The target was phosphoheptose isomerase.

Target sequence: MSKIIYVDIDETICYYDEPLEDFNYALAKPNHEAIELMNEMYDLGNTIIYWTARGTITGIDWYDLTKSQFKEWGVKYHDLRMGKPAYDLFICDKTKRMDELV

Starting binder sequence: MSRRERERRKRERERLRVILRALIPKARRIIRRARARMRKGRSKELENLIRIARLAIEIAREGLREIRREAAAA

Modelled complex:
Amino acid sequence: MSKIIYVDIDETICYYDEPLEDFNYALAKPNHEAIELMNEMYDLGNTIIYWTARGTITGIDWYDLTKSQFKEWGVKYHDLRMGKPAYDLFICDKTKRMDELV
Amino acid sequence: MSRRERERRKRERERLRVILRALIPKARRIIRRARARMRKGRSKELENLIRIARLAIEIAREGLREIRREAAAA
């Protein structure tokens, strides 16, 4: 069965050489191994939704930059959603590992 | 279902089987390399890469099981 997968962006499919200050997301470098795996899951028919906290704290709209980065990096996706809550810890019964979405 | 449709589905299952079988060792290699890199320094990105690779393996295993079930029912 196909899955609906929500996946973060920063420190997930991209990384930074230095600690990020002033939320300069333009400095993100792609992790092509992560992107390739996500794209393969997309090609297998899974729904891939990228959900990011970029701009949640500041109110700055990073949508266009993020969409441009996805085009440059070759990211396949069904939706790009802003507005992910800025949390320190997320506890749920469905995390990525052997969770039983199946 | 027409004969043409059955043959098309059979060909699609074979293509998918090849893709899924190749995905598992690819993801396993990524996990091994990421684990080795984490011994030299922890990184949230490397932890998430391993999570992504494990999901890919689970998806591939589920897909292969589904293909076996469909082939047995045909």

All structures and binding effects described here were predicted by computation, and none is an experimental finding.

The first trial, E45W/L49N, was a variant to drop, predicted to bind far worse than the starting design. On the binder's second helix, Glu45 had rested against target Glu11 and Tyr15 and hydrogen-bonded to Asn31, while Leu49 had covered target Glu33 and Ala34. The variant could not be placed reliably on the target. A bulky indole at 45 or the loss of a greasy side chain at 49 could each have been responsible.

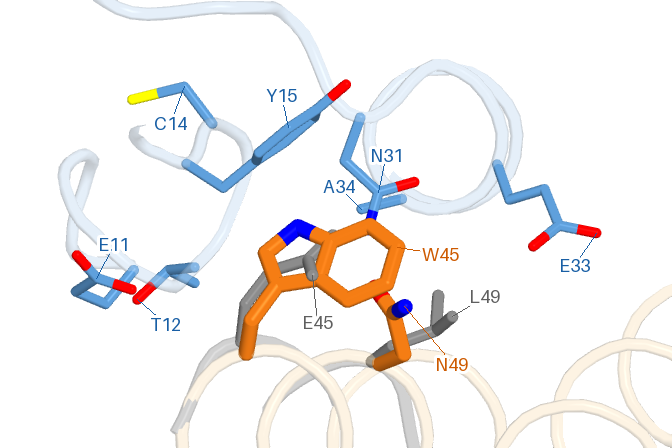
E45W/L49N laid onto the earlier pose, with old side chains in gray, new ones in orange, and target Glu11, Tyr15, Asn31, Glu33 and Ala34 in blue. Throughout, dashed lines are the polar contacts of just the one model drawn; the text goes by what most predictions agree on, which may be fewer bonds.

R54V was evaluated next, and the prediction was favorable. Neither arginine nor valine made lasting contact with the target from this spot on the second helix, so the contacts do not explain the gain. Removing a positive charge near target Lys96 and Arg97 may have eased repulsion. This variant became the parent sequence, the best design so far and the base for further swaps.

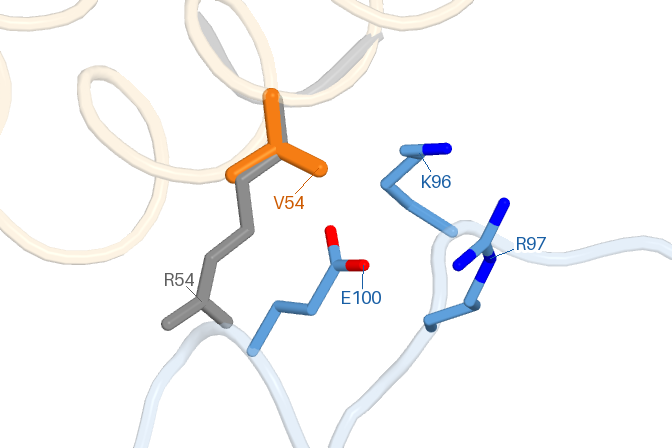
R54V near target Lys96, Arg97 and Glu100.

R51L/R68A came out of the calculation as probably a better binder. On the second helix, Arg51 had leaned on target Met98, whereas leucine settled against Lys96, Arg97 and Leu101. A nonpolar side chain plausibly suits the hydrocarbon stems of those basic residues better than another cation does. Binder position 68 had no stable contact before or after, though its contribution cannot be separated out. Both swaps were carried forward.

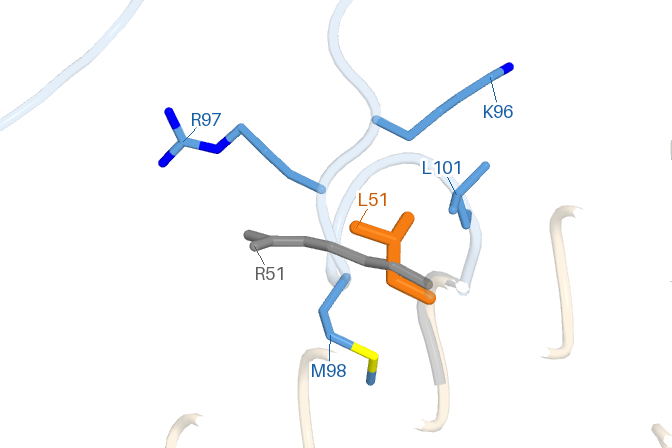
R51L with target Lys96, Arg97, Met98 and Leu101.

A27W/L51Y made predicted binding deteriorate sharply against the parent sequence. On the first helix, Ala27 had only grazed target Leu37; tryptophan lay against it and hydrogen-bonded to Glu40. Binder Tyr51 bonded to the backbone of target Lys96 but gave up Arg97 and Leu101. Elsewhere, binder Leu23 gained target Leu44, while Ile30 lost target Glu33 and Leu37, and Glu45 lost target Glu11. The large rings may have pried the helices out of position.

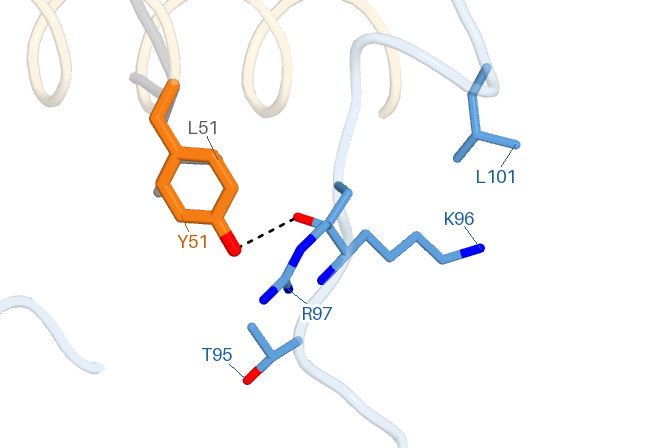
L51Y beside target Thr95, Lys96, Arg97 and Leu101.

Variant A53M behaved in the model as a badly compromised binder. Ala53, on the second helix, had just brushed target Leu37, and with methionine there, no dependable binding arrangement emerged. The position may simply lack room for a long side chain.

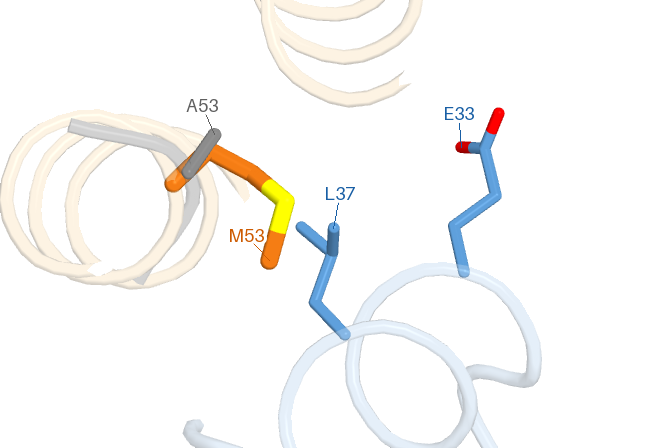
A53M laid onto the earlier pose, with target Glu33 and Leu37.

With E45H/V54Q, the binder was predicted to hold the target more tightly. His45 kept the glutamate's contacts with target Glu11 and Tyr15 but let go of Asn31. Binder Val54 had by now come to touch target Leu101, a contact that glutamine did not keep. The gain therefore did not come from added contacts at these positions. Removing an acid beside target Glu11 is a plausible reason, although neither swap was tested alone. Both joined the parent sequence.

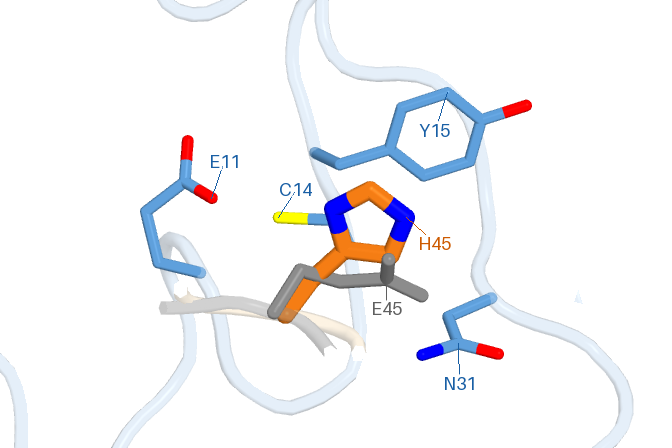
E45H among target Glu11, Cys14, Tyr15 and Asn31.

The K44P/R65E variant brought no real gain or loss in predicted binding. Binder Pro44 sat against target Glu11 as lysine had, probably tolerated because proline fits well at the start of a helix. Farther along that second helix, position 65 had no lasting partner with either charge. The parent sequence stayed as it was.

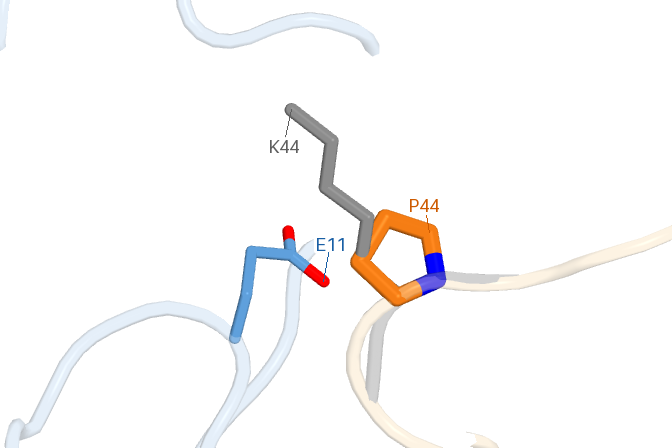
K44P next to target Glu11.

When R42P/E66Q was evaluated, the computed verdict was neutral. Position 42, in the loop between the binder's helices, did not engage the target in either form. Binder Glu66 had touched target Met1 and hydrogen-bonded to its backbone, and glutamine lost both interactions, suggesting that this hold on the end of the target chain mattered little. Neither swap was kept.

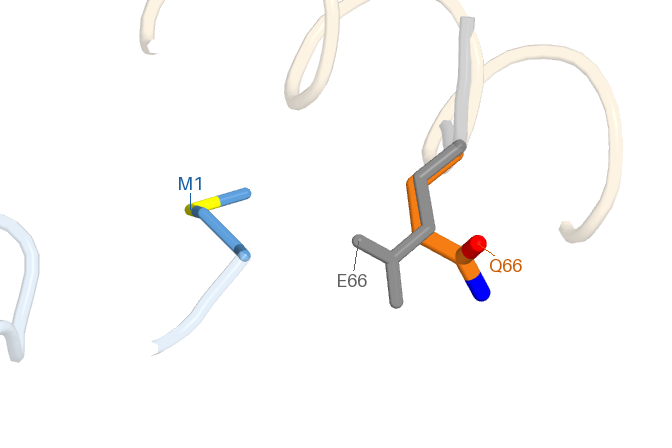
E66Q near target Met1.

L23K was judged by the model to be probably a worse binder. On the first helix, Leu23 had skimmed target Leu37, Glu40 and Leu44. Lysine formed a salt bridge with Glu40 and lay along Leu44, but binder Lys26 no longer packed against Glu40, and Ile30 slipped off target Glu33. The new lysine may have competed with Lys26 for the same acid, so an extra ion pair was not necessarily a net gain.

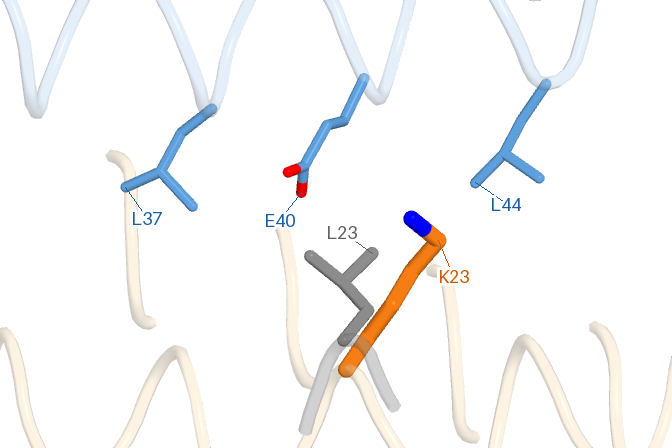
L23K facing target Leu37, Glu40 and Leu44.

After H45R, modelled binding fell far below that of the parent sequence. Histidine had touched both Glu11 and Tyr15 in a target loop, but arginine kept only Tyr15, and binder Ile30 again lost target Glu33. Despite the opposite charges, no salt bridge formed with Glu11. The compact ring probably fitted this loop better than a long, flexible cation.

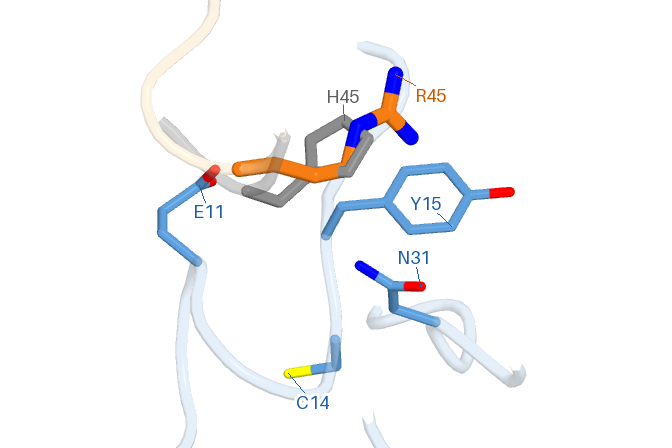
H45R with target Glu11, Cys14, Tyr15 and Asn31.

Variant L51P behaved as a weaker binder in the prediction. In the current parent sequence, Leu51 rested on target Arg97; proline touched both Lys96 and Arg97. However, binder Asn48, one turn earlier, lost its hydrogen bond and packing with target Thr12. Proline cannot donate a backbone hydrogen bond, and it may have distorted the helix enough to displace that asparagine.

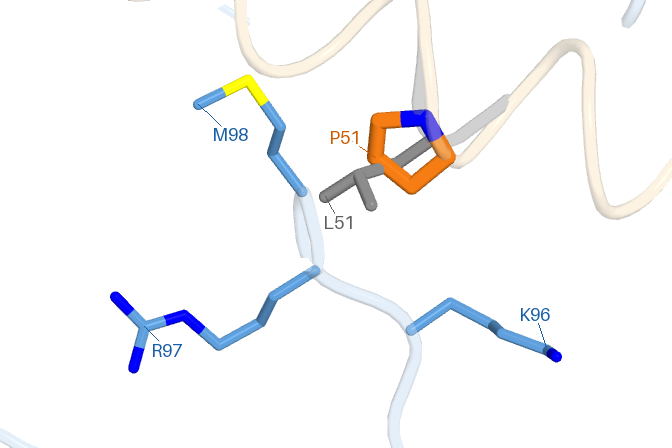
L51P beside target Lys96, Arg97 and Met98.

With L23V/Q54E, the binder was expected to grip the target far less tightly. Val23 retained only a glancing contact with target Glu40, falling short of Leu37 and Leu44. Glu54 just reached target Lys96, where glutamine had had no regular partner. Such small contact changes do not account for so large a loss, though valine's poor fit in helices might have contributed.

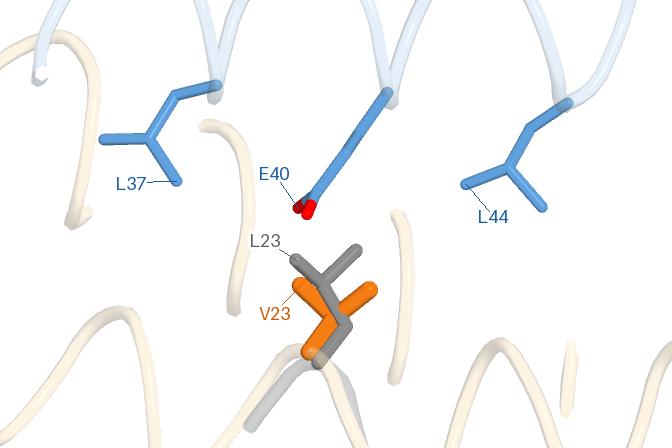
L23V near target Leu37, Glu40 and Leu44.

The I30L/H45I variant was one to discard, with much poorer predicted binding. Binder Leu30 met target Glu33 and Leu37 just as isoleucine had. Binder Ile45 kept target Glu11 and Tyr15 and added Thr12 and Asn31. Covering that polar loop with a side chain unable to hydrogen-bond may have been costly, but the change of shape at position 30 could share the blame.

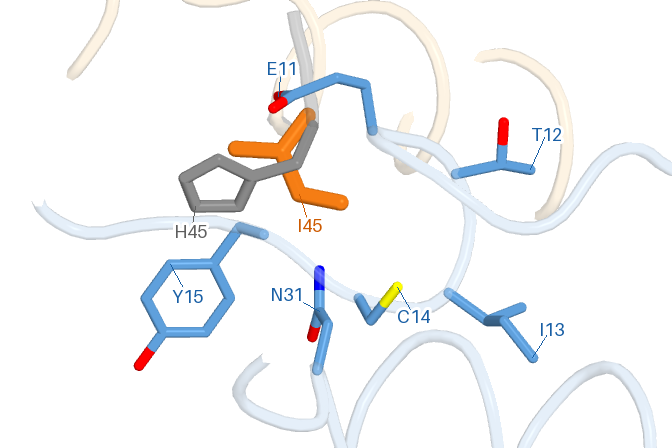
H45I among target Glu11, Thr12, Tyr15 and Asn31.

L49F/E62Y was assessed, and the prediction was strongly unfavorable. Binder Phe49 kept target Glu33 and Ala34 and added Asn31, while Tyr62, farther down the second helix, traded a salt bridge with target Lys3 for contact with Met1. Binder His45 and Ile52 picked up target Asn31 and Thr12, respectively, but binder Lys26 and Ile59 lost their packing against Glu40 and Lys3. The broken ion pair, a shift forced by the larger rings, or both may have outweighed the additions.

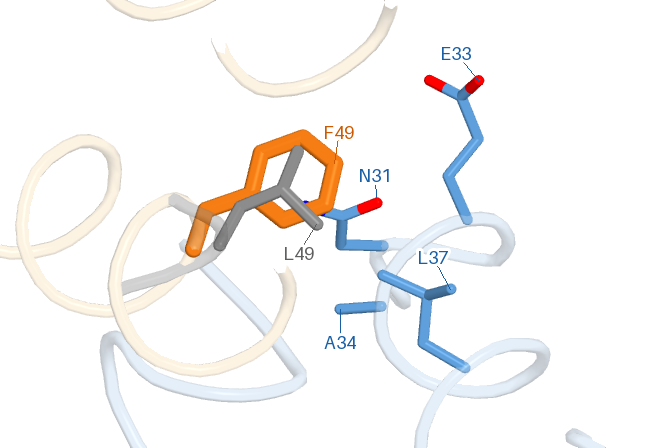
L49F against target Asn31, Glu33, Ala34 and Leu37.

L20T/L51Q emerged from the model as probably a much worse binder. On the first helix, Leu20 had nestled against target Leu44, which threonine hardly reached. Binder Gln51 left target Arg97 and only grazed Lys96, and Asn48 again lost its hold on target Thr12. Both swaps replaced leucine with a polar residue, so weaker nonpolar packing at either site is a reasonable explanation.

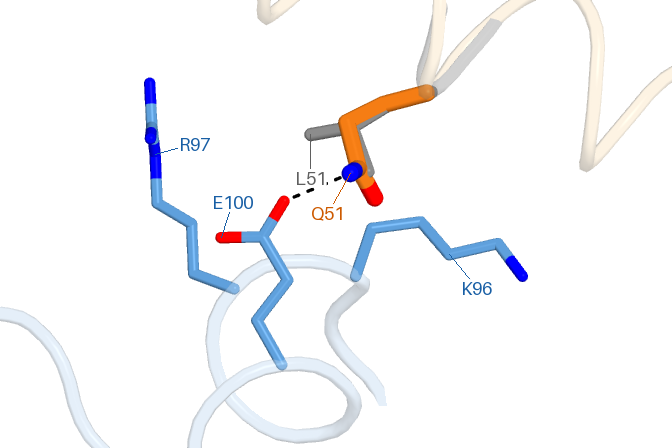
L51Q near target Lys96, Arg97 and Glu100.

L49K sent predicted binding steeply down from that of the parent sequence. Leucine had covered target Glu33 and Ala34. Lysine made a salt bridge with Glu33 and a hydrogen bond with Asn31 but left Ala34 behind. Those polar bonds apparently could not repay the lost packing and the cost of drawing a charge out of water.

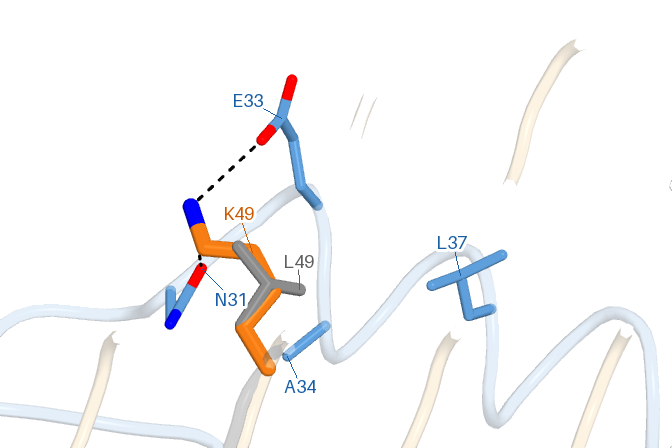
L49K with target Asn31, Glu33, Ala34 and Leu37.

The best design overall came from the sixth trial and carried E45H/R51L/R54Q/R68A relative to the start. It was predicted to bind far better than the starting design, with a confidently modelled interface.

Final binder sequence: MSRRERERRKRERERLRVILRALIPKARRIIRRARARMRKGRSKHLENLILIAQLAIEIAREGLREIAREAAAA

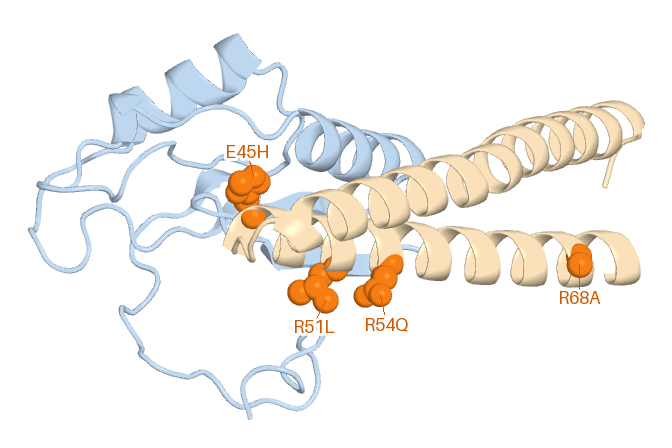
The whole final complex, with the target in pale blue, the binder in pale orange and the side chains changed from the start as orange spheres.

For this target, the predictions favor a nonpolar center built from medium-sized aliphatic side chains. Binder Leu49, Ile52, Leu55 and Ile59, joined by Leu20 and Ile30, covered the target helix from Glu33 to Leu44 and the strand bearing Lys3 and Ile5. Around them, binder Lys26, Arg33 and Arg37 paired with the target helix's glutamates, and binder Glu58 and Glu62 paired with target Lys96 and Lys3. At the target loop from Glu11 to Tyr15, the favored design offered a compact histidine at 45 and a hydrogen-bonding asparagine at 48. Near target Lys96 and Arg97, it had leucine at 51 and an uncharged residue at 54.

The predictions argue against lysine at binder positions 23 and 49, arginine at 45, proline at 51 and methionine at 53. Large aromatic swaps and polar replacements for the interface leucines also fared poorly, though mostly in pairs that left the cause uncertain. Preserving the existing fit generally did better in the model than reaching for another hydrogen bond or salt bridge.